# A nanobody against a Fusobacterium cytoskeletal protein

The target was a polymer-forming cytoskeletal protein from Fusobacterium: MAVFSRNDKATDTNFSGKEITNIASESEVKGDFKIAGNLQVDGKVSGKIYCNSEVVLSKTSVCDGSIIARKITVQGKYTGHLEADYIELIDNCVVSGEIISNRILMKEGVIFEGTSKHREAFLPDKNIILEIEKKK

The starting binder was a nanobody: EVQLVESGGGLVQAGGSLRLSCAASGFELLFGENYWYRQAPGKEREWVAAIDQFGKIYYADSVKGRFTISRDNSKNTVYLQMNSLKPEDTAVYYCNVRERWGSSDVNEYWGQGTQVTVSS

Predicted complex (target, then binder):
Amino acid sequence: MAVFSRNDKATDTNFSGKEITNIASESEVKGDFKIAGNLQVDGKVSGKIYCNSEVVLSKTSVCDGSIIARKITVQGKYTGHLEADYIELIDNCVVSGEIISNRILMKEGVIFEGTSKHREAFLPDKNIILEIEKKK
Amino acid sequence: EVQLVESGGGLVQAGGSLRLSCAASGFELLFGENYWYRQAPGKEREWVAAIDQFGKIYYADSVKGRFTISRDNSKNTVYLQMNSLKPEDTAVYYCNVRERWGSSDVNEYWGQGTQVTVSS
Repeated sequence: MAVFSRNDKATDTNFSGKEITNIASESEVKGDFKIAGNLQVDGKVSGKIYCNSEVVLSKTSVCDGSIIARKITVQGKYTGHLEADYIELIDNCVVSGEIISNRILMKEGVIFEGTSKHREAFLPDKNIILEIEKKK
Repeated sequence: EVQLVESGGGLVQAGGSLRLSCAASGFELLFGENYWYRQAPGKEREWVAAIDQFGKIYYADSVKGRFTISRDNSKNTVYLQMNSLKPEDTAVYYCNVRERWGSSDVNEYWGQGTQVTVSS
């Protein structure tokens, strides 16, 4: 079982945003989710998840769609896109789809079917066209 | 509607300091990638500083050590503290925000810009 570690950074002055959101094992939710802090999923989630910290898809989880987070730990079943700086596949998890990350840890016994791609450096050092009007 | 309003530009002597602000409405900056760009007359726009979607901070080499980007989530405002200013820092400075749901699923917003002029 994975548990959240305390996300204490000496330079981060906004620790109130590091709460844990939990989706219980008997829950089924669908939609687009923006989470400020950590997310643990024990149940079923379908849709898009943006999390600015850590996501744990626990052993009982069954999720599909797209997840972006700083770190994603998968212990359950996942289908779709996973994008993070750091992705851990552990506890005999089953993942199908696309992984985009800087670093992947896969433990013995996990099943991954799909593609893995290195996450490009964040920096947008390409020119941006400013002439395009964006809003009324 | 998402709006970004820059302020804090002006005329300053070389070696001086300015602090730019970008106040956002219609979008929580905490959930986006936050950028400062600048464009000098006759030059292409260049990236200056960024806070990525996870709070990690980056600077262009030309400003590293002199500029500091920060964000105050309670005021939904991103800042650029500019110290040790040089005439070559003269430009219009733009706030840019990207709301990213995936590599190709991105909404982008721009402010109108604020002029910074550094006299020698």

The site had two parts. Target strands carrying K34, K48, Y50 and I68, with the neighboring loops, met the binder's F31, F54 and W101. Further along the target, F122, P124 and the helical I128 lay against the binder's framework and adjoining CDR residues.

All structures and binding effects described here were computed, not measured. Numbering is sequential along each chain, without an antibody scheme. Each variant was made from, and compared with, the best design so far, called the reference.

## Around target F122 and I128

The first edit was D52E in CDR2, where the aspartate packed against target F122. The binder ended up with far better predicted binding, and this variant became the reference. The glutamate still touched F122, but the pose shifted: binder W47 joined it there, while binder L30 and F31 reached target N52. The extra methylene may have allowed a better seating.

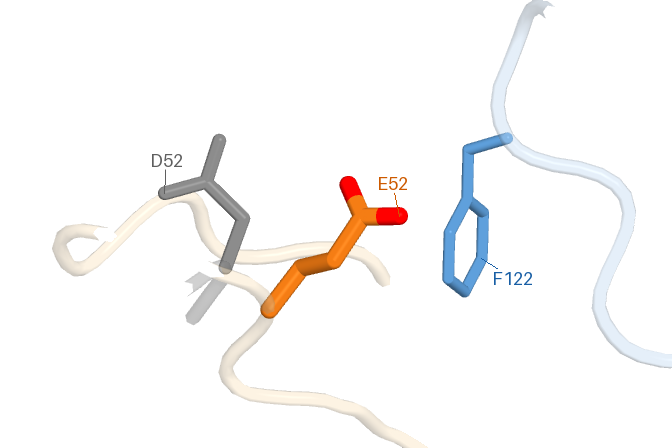
D52E beside target F122, with the old side chain gray, the new one orange and target residues blue. Here and below, any dashes link polar atoms that lie close in one sampled model; the discussion ignores those that don't recur across predictions.

Next came Y35D/R98A/R100L/D105K. Y35 had packed on target F122, R98 had grazed I128, R100 had rested on I68, and D105 had formed a salt bridge with K48. Predicted affinity turned out far lower, and the complex could not be modelled with confidence. Putting a carboxylate against F122 and a lysine opposite K48 were both plausible causes.

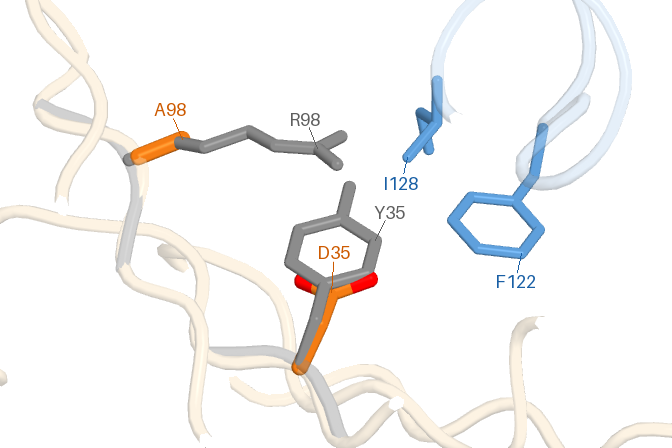
Y35D and R98A near target F122 and I128, with the variant laid onto the earlier pose.

In Q53G/Y58M/V106I/E108L, the old Y58 packed on target F122, Q53 brushed the Y50 region, E108 brushed I132, and V106 had no lasting contact. The set was predicted to reduce affinity. M58 only skimmed F122, and binder W47 lost it, so thinner aromatic packing may have been responsible. L108 hardly reached target I128.

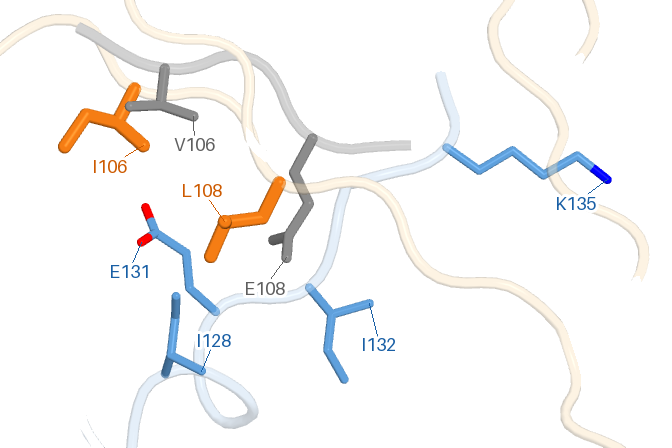
E108L and V106I near target I128, E131, I132 and K135.

## The strands and their neighboring loops

L30F/F54L/E108S/Y109F involved L30, whose backbone hydrogen-bonded to target N52, and F54, which packed on Y50, N52, A69 and R70. E108 grazed target I132, and Y109 had no regular partner. Set against the reference, the computed affinity came out behind. Yet F30 added packing on target A36, L54 made backbone hydrogen bonds to Y50 and R70, and S108 bonded to E131. L54 did lose target N52, but the contacts offered no clear explanation.

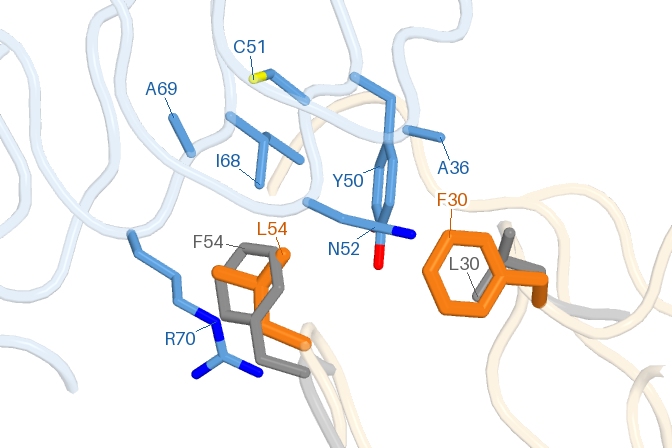
F54L and L30F among target A36, Y50, N52, A69 and R70.

G102E/Y109I replaced a CDR3 glycine lying lightly against target I68, H81 and E83, along with the unengaged Y109. The result was a looser predicted binder. E102 packed on target H81, but its charge may have been unwelcome near E83.

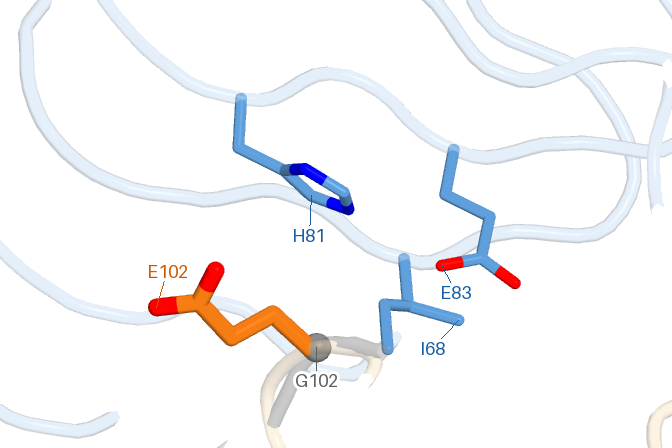
G102E beside target I68, H81 and E83.

F31Y added a hydroxyl to the CDR1 ring that packed on target K34, I35, A36, Y50 and N52. The binder ended up binding far worse in the prediction. The pose moved, and the tyrosine kept only K34 and Y50, suggesting that the niche had no room for a polar tip.

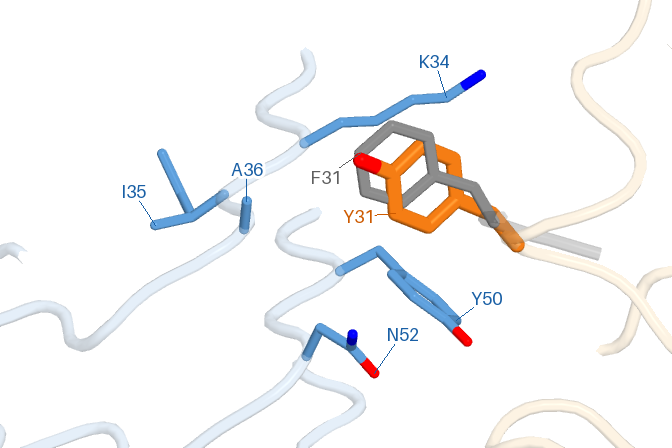
F31Y against target K34, I35, A36, Y50 and N52.

## CDR2 and its target partners

E52T altered the glutamate resting on target F122. Predicted affinity after this edit was far lower. Threonine still touched F122, but the binder shifted and its F31 lost target N52. Since aspartate had also done poorly, glutamate's length probably mattered, and negative charge alone was not enough.

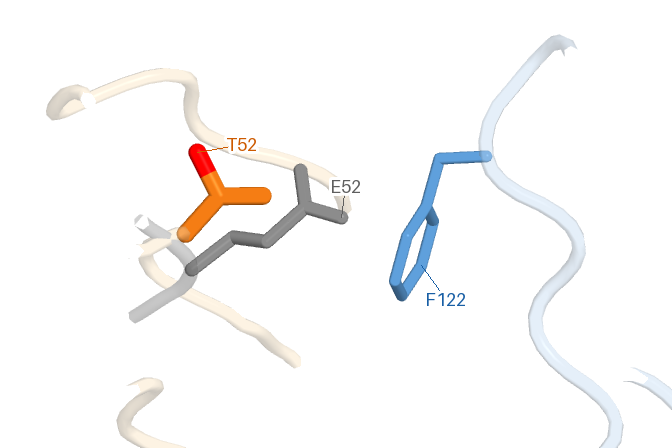
E52T beside target F122.

In Q53N/K56R, the glutamine had loosely touched target Y50, I68, E83 and R119, while the lysine formed a salt bridge with D85, close to the positive R119. The pair was about neutral for predicted affinity, and the reference stayed. N53 hydrogen-bonded to target Y50, and R56 reproduced both the bridge and the like-charge neighbor, so the local chemistry had changed little.

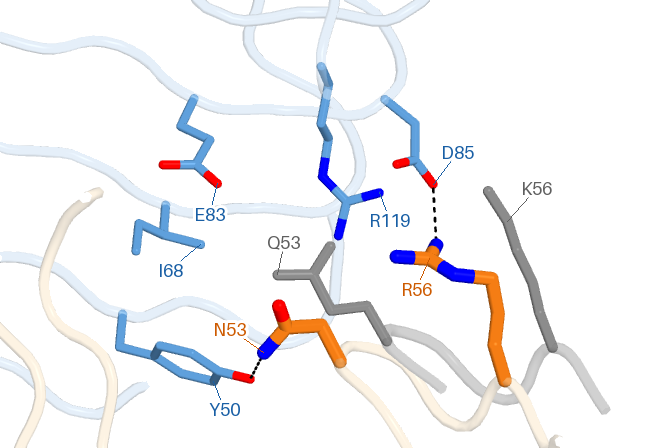
Q53N and K56R near target Y50, I68, E83, D85 and R119.

## The face around target K34 and Y50

F31I/G102L exchanged the ring spanning target K34, Y50 and N52, and the glycine near I68, for branched aliphatic residues. Modelled affinity fell far behind the reference. In the altered pose, I31 only brushed target I68, L102 only brushed K48, and binder E99 lost its salt bridge to K34. Either edit could have unseated the loops.

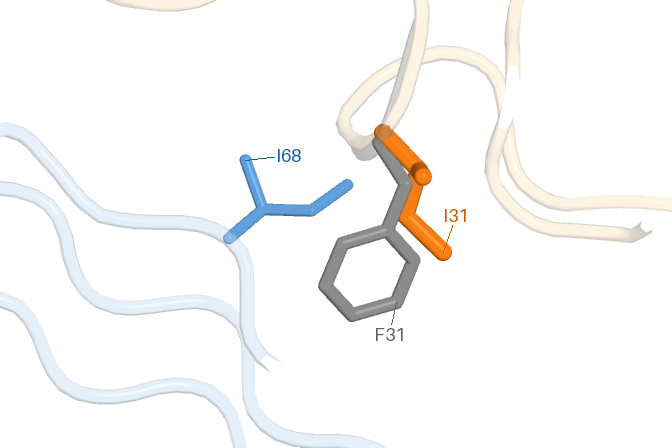
F31I near target I68, with the old binder laid onto the new pose.

F31N/Y35R/R98L/Y109F changed that same ring, the tyrosine on target F122, the arginine grazing I128 and the unpartnered Y109. This was predicted to be a far looser binder. The pose shifted, N31 scarcely met target Y50, R35 scarcely met F122, and L98 held no contact. Losing a ring from each half of the interface was the likely problem.

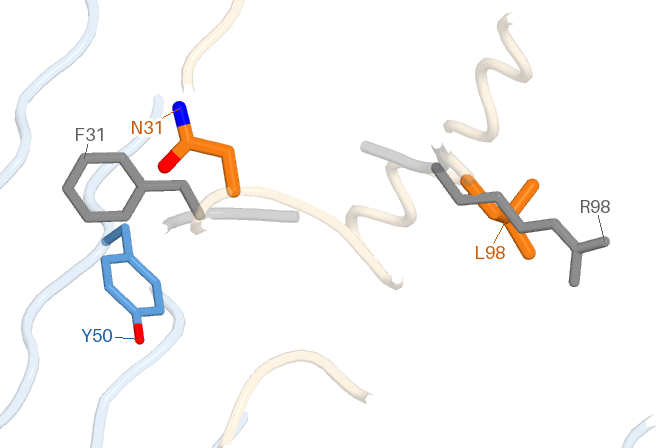
F31N and R98L with target Y50, the old binder laid onto the new pose.

W101L replaced the CDR3 tryptophan that covered target D32, F33, K34, K48, I49 and Y50 and made a backbone hydrogen bond to S66. The binder ended up with worse predicted binding. Leucine retained only K48, presumably being too small to lie across the strands as the indole had.

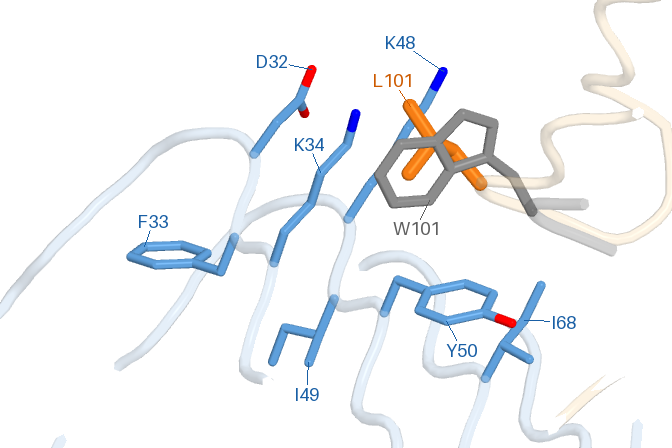
W101L over target D32, F33, K34, K48, I49, Y50 and I68.

## The rim and center of the site

In E28D/L30Q/K56R/S103R, E28 had no persistent contact, L30 bonded through its backbone to target N52, K56 paired with D85, and S103 grazed H81, E83 and I100. Predicted affinity turned out higher, and all four edits entered the reference. D28 stayed unengaged, Q30 and R56 preserved the old interactions, and R103 brushed target H81, E120 and N127. Binder Y37 and R98 gained hydrogen bonds to the backbone of target P124, which may explain the improvement, although no single edit could be credited.

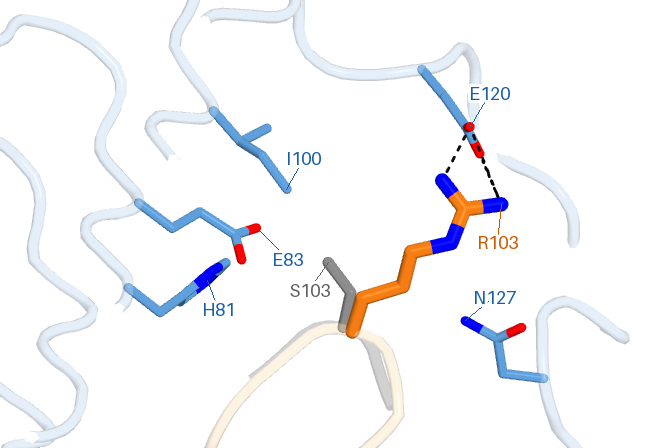
S103R near target H81, E83, I100, E120 and N127.

F31D put a carboxylate in place of the ring nestled among target K34, I35, A36, Y50 and N52. It sharply reduced predicted affinity, and no reliable pose emerged. The nearby target K34 apparently could not make up for the lost nonpolar packing.

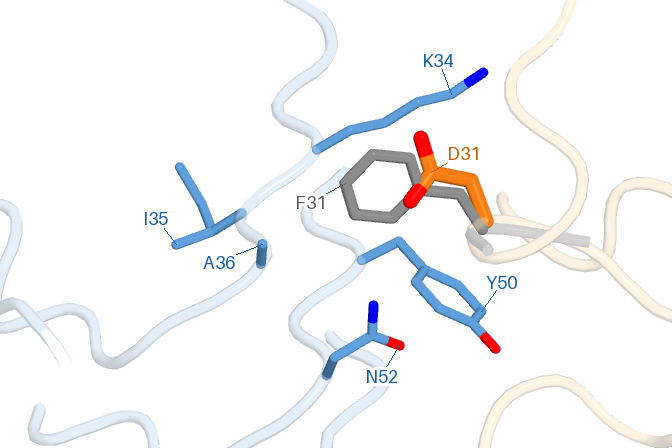
F31D near target K34, I35, A36, Y50 and N52, with the variant laid onto the earlier pose.

F31L offered those same target residues an aliphatic side chain. Its computed affinity came out behind the reference. Leucine held only Y50, and the binder moved, gaining polar contacts from its D28 and Q30 to target K34 while its Y35 left F122. The niche seemed to need phenylalanine's flat shape as well as its hydrophobicity.

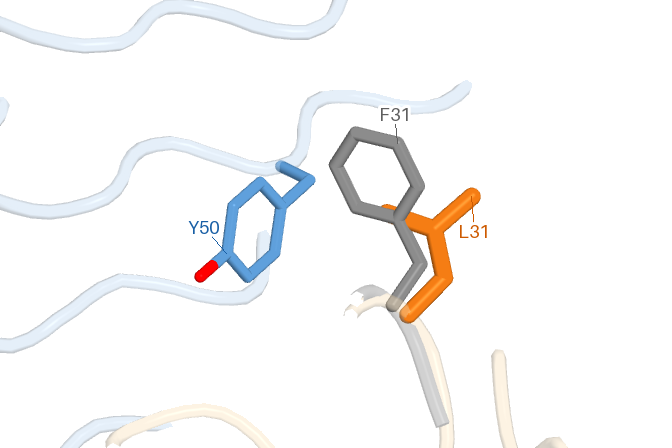
F31L beside target Y50, with the old binder laid onto the new pose.

G102S/S104R changed the glycine grazing target I68 and H81 and a serine with no stable contact. The result was a tighter predicted binder, which became the reference. S102 lightly touched target S66 and I68, while R104 sat near the like-charged K134, so these contacts did not account for the gain.

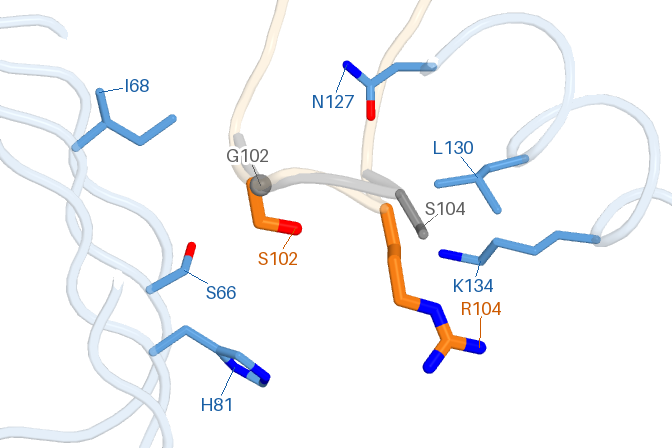
S104R and G102S near target S66, I68, H81, N127, L130 and K134.

## What the target wants from a binder

That last variant was the best overall. It carried E28D/L30Q/D52E/K56R/G102S/S103R/S104R and was predicted to bind far better than the start, with a confidently modelled interface.

Its sequence was: EVQLVESGGGLVQAGGSLRLSCAASGFDLQFGENYWYRQAPGKEREWVAAIEQFGRIYYADSVKGRFTISRDNSKNTVYLQMNSLKPEDTAVYYCNVRERWSRRDVNEYWGQGTQVTVSS

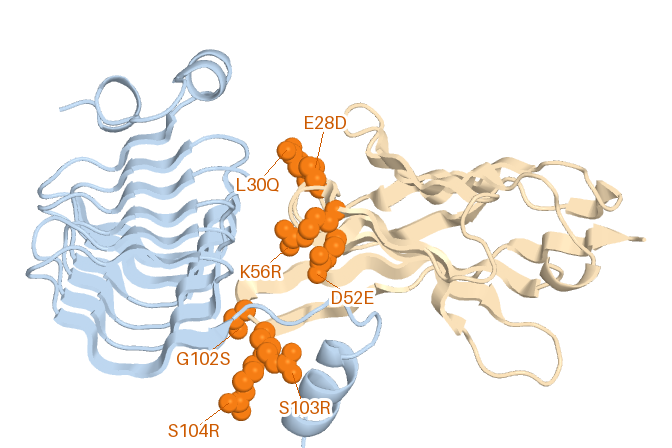
The final complex, with the target pale blue, the binder pale orange and side chains that differ from the start as orange spheres.

The predictions favored two aromatic anchors on the target's strands: binder F31 among K34, Y50 and N52, and binder W101 across the patch from D32 to Y50. At target F122 they favored glutamate at binder position 52, surrounded by the binder's Y35, W47 and Y58. Those rings, and F54 beside target A69 and R70, looked worth keeping, though none was tested alone.

Charge pairs completed the final model: binder E99 with target K34, D105 with K48, R56 with D85, and R103 with E120. Binder Y37 and R98 held the backbone of target P124.

The predictions argued against replacing F31, shortening E52 or shrinking W101. More tentatively, since these edits came in groups, they disfavored charge at binder position 35, a positive residue facing target K48, and anything much larger than serine at binder position 102.